Designing a minibinder against peptidylprolyl isomerase

The target is peptidylprolyl isomerase, or possibly one domain of it: MSCGVALAVSLLLSDPNVALAAAQPPPPAAAPISVASEPLFADIVARSGALKIVVQGWIDAGLMNQADFAAGPVFTGFKAQAAELAASDLQGHLILKERGTDGDLKCILRGISEDMPKKVAAIEAAATPAERRVAMDELAYLLNDNVEVITAPPQPEV

The starting binder has 71 residues in three helices: LEELRRRLEEMQEHVPPYMVSFRYKQALSLLARLRRKLEEGGEEEEEEIRELIEEAEAFIDYLKEEMKKQQ

A model of the two together, with the target as the first chain:
Amino acid sequence: MSCGVALAVSLLLSDPNVALAAAQPPPPAAAPISVASEPLFADIVARSGALKIVVQGWIDAGLMNQADFAAGPVFTGFKAQAAELAASDLQGHLILKERGTDGDLKCILRGISEDMPKKVAAIEAAATPAERRVAMDELAYLLNDNVEVITAPPQPEV
Amino acid sequence: LEELRRRLEEMQEHVPPYMVSFRYKQALSLLARLRRKLEEGGEEEEEEIRELIEEAEAFIDYLKEEMKKQQ
Repeated sequence: MSCGVALAVSLLLSDPNVALAAAQPPPPAAAPISVASEPLFADIVARSGALKIVVQGWIDAGLMNQADFAAGPVFTGFKAQAAELAASDLQGHLILKERGTDGDLKCILRGISEDMPKKVAAIEAAATPAERRVAMDELAYLLNDNVEVITAPPQPEV
Repeated sequence: LEELRRRLEEMQEHVPPYMVSFRYKQALSLLARLRRKLEEGGEEEEEEIRELIEEAEAFIDYLKEEMKKQQ
């Protein structure tokens, strides 16, 4: 129950960490615990960014208009890479869970890990170009979220 | 200004349950930037900035409701 309940409880309890951070002069950007330089998380960022560019390339090339796109070798190869990325997201979740860190990130990575094969499957299941475009868009957003949650956590501005 | 508008639009496009908390923090940060820009901006941008502030506040309200559902 850690991800669902812990996420909601942390947000609703008072935001004491947000209030505390707002009351202190901000130290350098490294003051929040960041995993972006660790090899696993840096690899997730690099691979997720690359796959996002691939999906955007499909959209730009109009490949959602090909009814058999998901049967082809381009998509089949991508699906394997997305599955490997989802496994890395789950590994990141497990590492952060073991560390006991009190952040959103461990729950987000589990959620992305579970959603990624579903978004890929939605492209396979799409019956129309419009449905396939929506599925491609949603996958690109998910891949982008995977990058941003590691590299660009929000900072309050003073 | 166009960059802040683009980011607000992107934040709203895909909000799965596990991203709600992250989006809430992003939206609060963007709202603070919009409010600062309103104080610094000229009269010509004021109406557009106010429209974006209203949109950000509505999105924040939506995210608060989503967080309540997760309790």

The site combines a helical surface of the target with a proline-rich loop, Ala152 to Glu157. Nonpolar residues such as Ile108, Ile112 and Val149 lie alongside Tyr141 and the acidic Asp104, Asp115, Asp145 and Glu148. The binder initially faces them mainly with helix 2. All structures and binding effects here are predictions, and none is measured. Each round makes substitutions in the parent sequence, the best design so far.

1. How would R7H+E13R+Y18A+R33K change the binder's engagement with the target? It weakens predicted engagement. In the parent sequence, Tyr18 on helix 2 rests against target Ile108, Gly111 and Ile112 and hydrogen-bonds to Asp115. On helix 1, Glu13 meets target Tyr141 and Arg7 grazes target Glu148. Losing the tyrosine ring is a plausible cause, but the variant cannot be placed reliably and four residues change together.

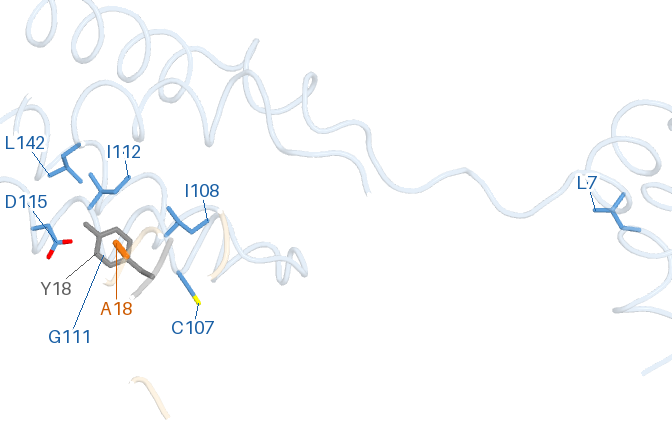
Y18A is shown with the old side chain gray, the new one orange and target residues, including Ile108, Ile112 and Asp115, blue. Only one of the repeated predictions is pictured each time, with dashes for its possible hydrogen bonds; the text follows the consensus of the predictions, so the two can differ.

2. Does the Q70M variant bind less well than the parent sequence? No, it is predicted to bind about as well. Neither side chain at this helix 3 position keeps contact with the target. The binder shifts and its Glu13 gains a hydrogen bond to target Tyr141, without evident benefit, so the parent sequence stays.

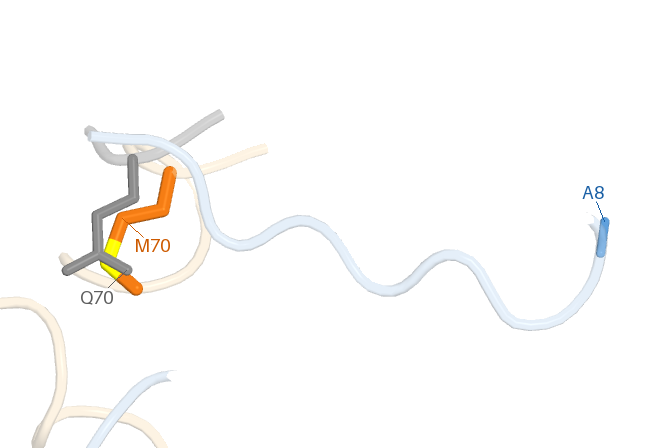
Q70M is shown with target Ala8.

3. Does Y18G improve binding? No, it makes predicted binding far worse, and no reliable placement emerges. Glycine has neither a ring to cover the target's isoleucines nor a hydroxyl for its Asp115. It also tends to destabilize helices, so the damage may reflect both lost contacts and a looser helix 2.

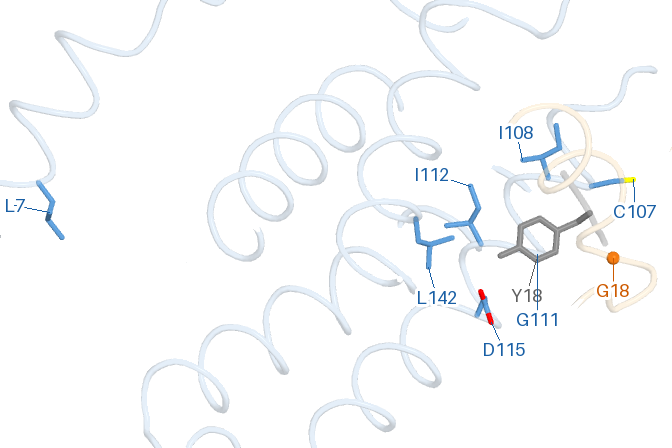
Y18G is shown with target Ile108, Gly111, Ile112 and Asp115.

4. Is binding gained or reduced with R33K? Neither; the prediction is essentially unchanged. This helix 2 position keeps its positive charge and makes no lasting target contact either way. A shift brings binder His14 against target Glu138, but the substitution is not retained.

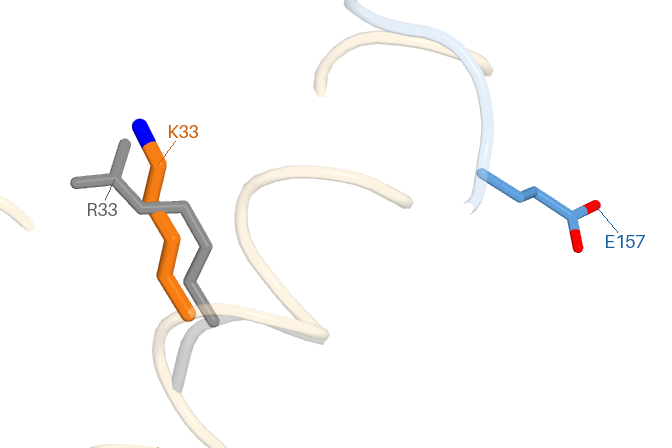
R33K is shown with target Glu157.

5. Does binding survive S29V intact? Yes, and it is predicted to improve. Ser29 on helix 2 has no steady partner, whereas valine settles against target Pro156 as the binder repositions. A small hydrophobic side chain probably suits the proline ring better than a hydroxyl does. S29V enters the parent sequence.

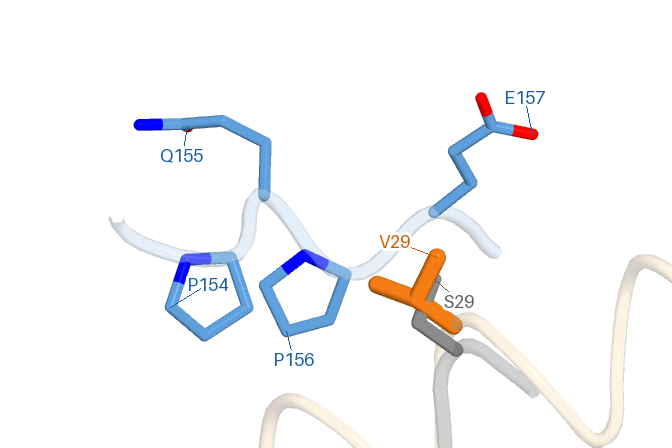
S29V is shown with target Pro154, Gln155, Pro156 and Glu157.

6. Assuming the E10M variant were built, would it beat the parent sequence at binding? Probably not; they are expected to be even. Neither glutamate nor methionine holds onto the target from this helix 1 position, so the added nonpolar surface seems to go unused here. The parent sequence stands.

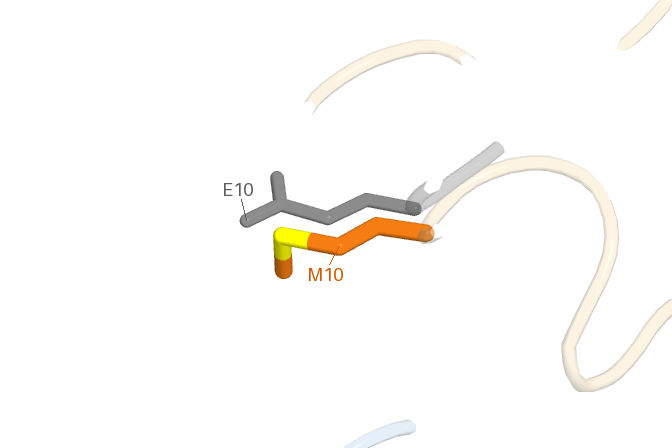
E10M is shown with no target residue close enough to draw.

7. How would P16S+M19R+V29E+Q70H change engagement? It greatly weakens predicted engagement. Binder Met19, on helix 2, normally nestles against target Ile108, Asp145 and Val149, and binder Val29 against target Pro156. The binder's loop residue Pro16 only brushes target Asp115. Putting charges on two largely nonpolar patches is a likely cost, though the variant's placement is uncertain and no substitution is isolated.

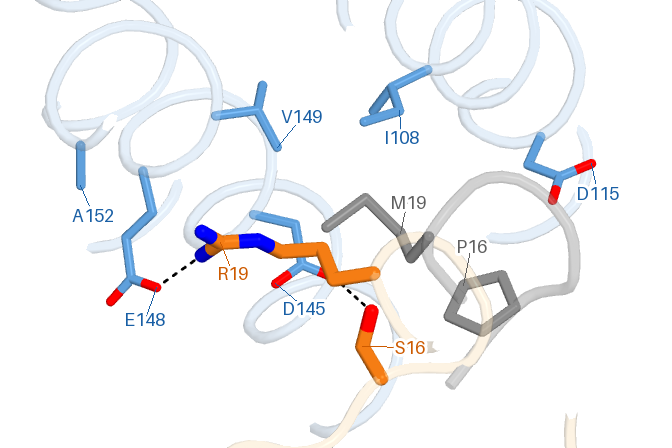
M19R and P16S are shown with target Ile108, Asp115, Asp145 and Val149.

8. Does the K37R variant bind less well than the parent sequence? No, about as well in the prediction. One positive side chain replaces another on helix 2, and neither consistently reaches the target. Lysine stays.

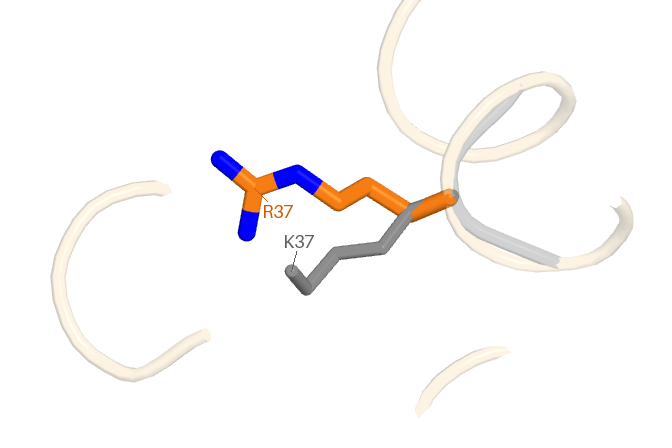
K37R is shown with the old binder laid onto the new pose and no target residue in drawing range.

9. Does E13K improve binding? Yes, it is predicted to. Both side chains lie against target Tyr141 from helix 1, so the contacts do not explain the gain. One possibility is that a positive charge better complements this acidic site. E13K joins S29V in the parent sequence.

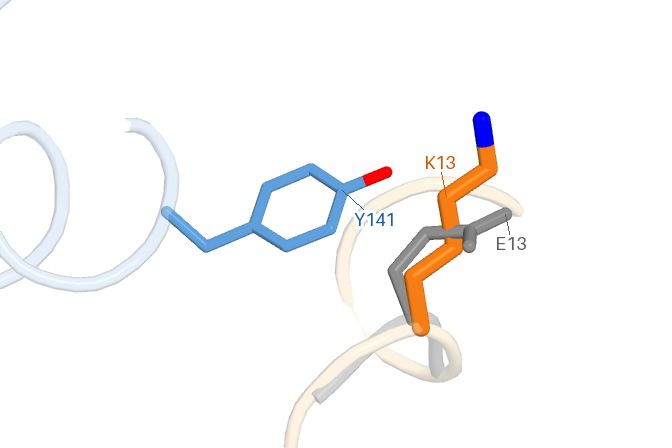
E13K is shown with target Tyr141, the old binder laid onto the new pose.

10. Is binding gained or reduced with R23L+Q26E+A32E+R33K? Predicted binding is sharply reduced. All four sit on helix 2, where positions 32 and 33 remain without steady partners. Leucine removes the salt bridge from Arg23 to target Asp145, and glutamate loses the hydrogen bond from Gln26 to target Glu148, which may now repel it. The binder shifts, and its Phe22 leaves target Pro153 and Pro154. New contacts from binder His14 apparently cannot compensate.

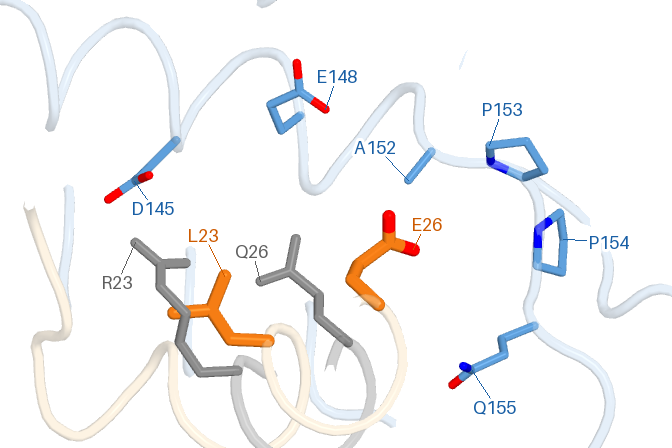
Q26E and R23L are shown with target Asp145, Glu148, Ala152 and Pro154.

11. Does binding survive E10M+S21H+A56V+D61E intact? Yes, and modelled binding improves. On helix 2, His21 keeps serine's hydrogen bond to target Asp104 and adds packing against it. With the binder repositioned, Met10 now reaches target Tyr141, although E10M alone is neutral in round 6. Positions 56 and 61 on helix 3 stay off the interface. Either new contact could contribute, but no single substitution can be credited. All four are carried forward.

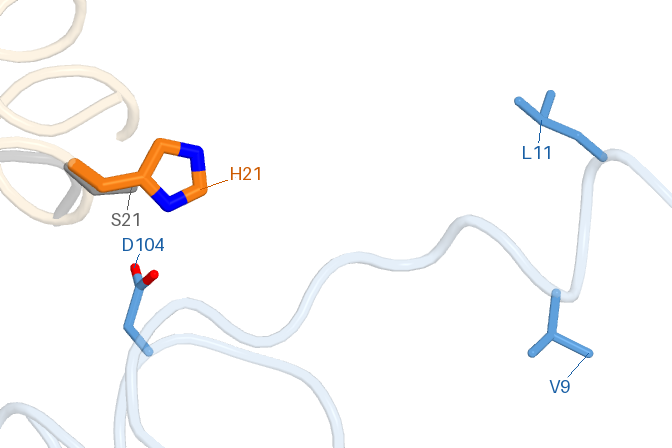
S21H is shown with target Val9, Leu11 and Asp104.

12. Assuming the V20T variant were built, would it beat the parent sequence? Probably not; their predicted binding is about even. Position 20 lies between interface residues, but a helix points neighbouring side chains in different directions, and neither valine nor threonine engages the target. Valine stays.

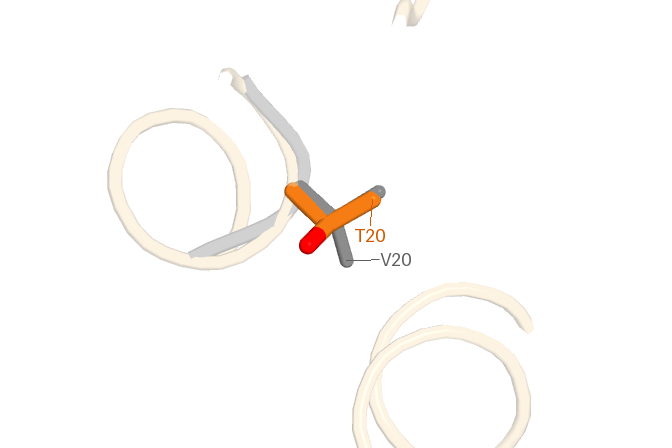
V20T is shown with no target residue near enough to include.

13. How would M10Y+M19N+K25W+Q26I change engagement? It weakens computed engagement severely. Binder Tyr10 touches target Tyr141 and Asn144, but helix 2 gives up much more. Asn19 retains only target Ile108, Trp25 forfeits lysine's salt bridge to target Asp104 and its proline packing, and Ile26 loses the hydrogen bond to target Glu148. Binder His21 also leaves Asp104. The damage may be shared among these losses.

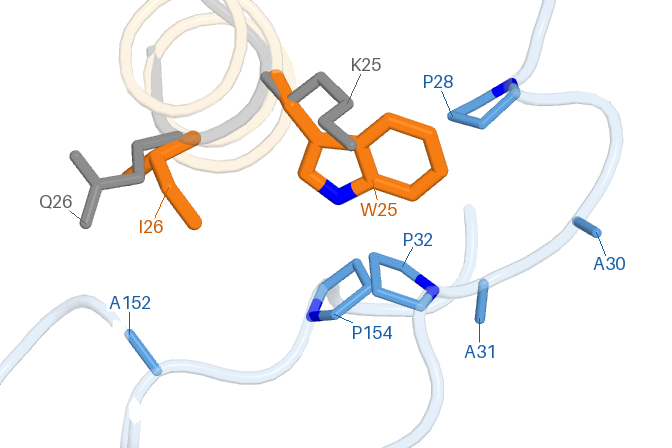
K25W and Q26I are shown with target Pro28, Pro32, Ala152 and Pro154, the old binder laid onto the new pose.

14. Does the F22V variant bind less well than the parent sequence? Yes, far less well by prediction. From helix 2, Phe22 spans target Ile108, Val149, Pro153 and Pro154, while valine reaches only Ile108 and Pro154. Binder His21 and Gln26 also lose their hydrogen bonds to the target. The large ring appears to fill the space between the target's helices and loop while steadying nearby contacts.

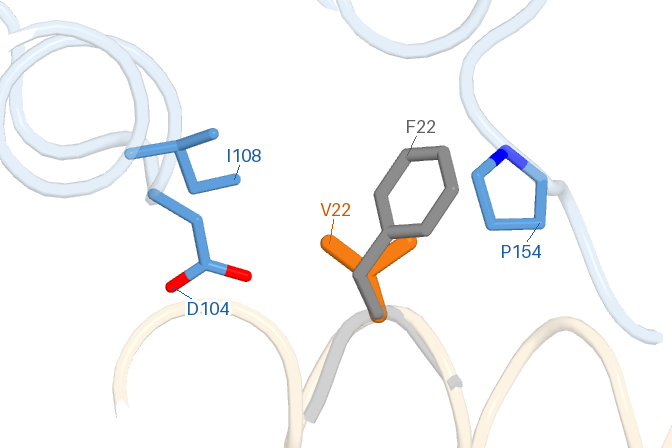
F22V is shown with target Asp104, Ile108 and Pro154, the old binder laid onto the new pose.

15. Does R23Q improve binding? No, it makes predicted binding much worse. Neutral glutamine only skims target Asp145, where arginine forms a salt bridge. As in round 10, the binder shifts and its Phe22 slips off target Pro153 and Pro154. Binder His14 trades its hydrogen bond with target Lys119 for one with Asp145. Polarity alone seems insufficient without arginine's charge and reach.

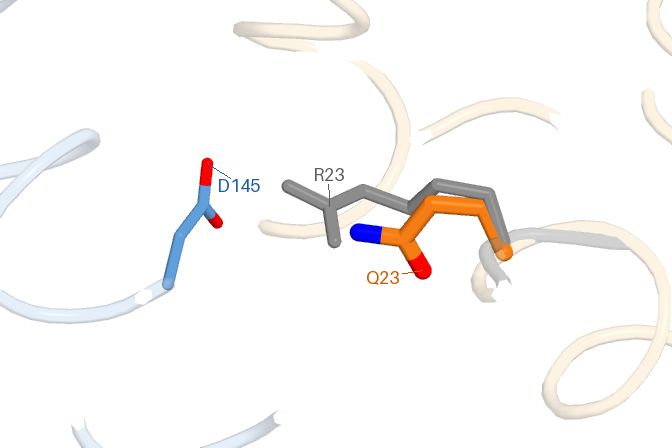
R23Q is shown with target Asp145, the old binder laid onto the new pose.

16. Is binding gained or reduced with M19Y+F22Y+R23M+Q26M? It is greatly reduced in the prediction. The tyrosines bring hydroxyls to positions facing target Ile108 and Val149, while the methionines remove the groups that pair with target Asp145 and Glu148. This mismatch along helix 2 is a reasonable explanation, but there is no dependable bound structure to check it against.

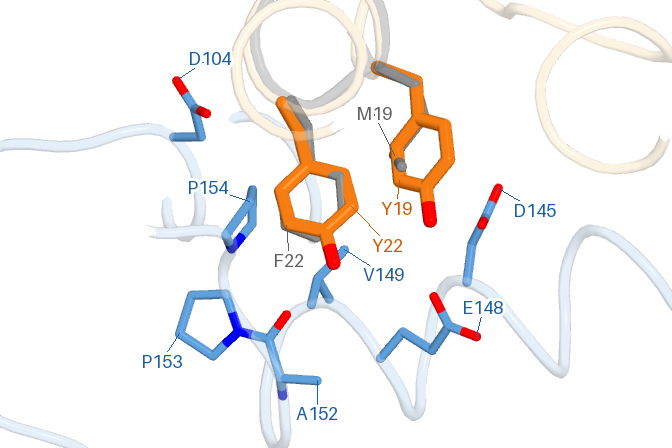
F22Y and M19Y are shown with target Asp145, Val149, Pro153 and Pro154, the variant laid onto the earlier design's pose.

The best design, from round 11, carries E10M+E13K+S21H+S29V+A56V+D61E and is predicted to bind far better than the start, with a confidently modelled interface: LEELRRRLEMMQKHVPPYMVHFRYKQALVLLARLRRKLEEGGEEEEEEIRELIEEVEAFIEYLKEEMKKQQ

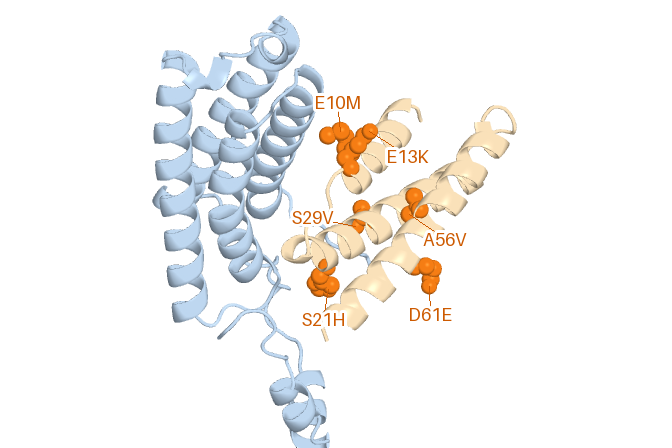
The final complex is shown with the target pale blue, the binder pale orange and the side chains that differ from the start as orange spheres.

The predictions favor a binder anchored by helix 2. Single substitutions give the clearest support for Tyr18, which covers target Ile108 and Ile112 and bonds to Asp115; Phe22, whose ring links the target's helices and proline loop; and Arg23, whose charge meets target Asp145. Evidence from combined substitutions is less direct, but supports nonpolar Met19, His21 and positive Lys25 beside target Asp104, and hydrogen-bonding Gln26 beside target Glu148.

Around this core, the predictions favor small, hydrophobic Val29 against the target's prolines, and Lys13, perhaps with Met10, against target Tyr141. They argue against shrinking the aromatic anchors, neutralizing Arg23, or putting polar groups on the nonpolar patches. Lone substitutions at binder positions 20, 33, 37 and 70, which lack steady target contact, bring no predicted benefit.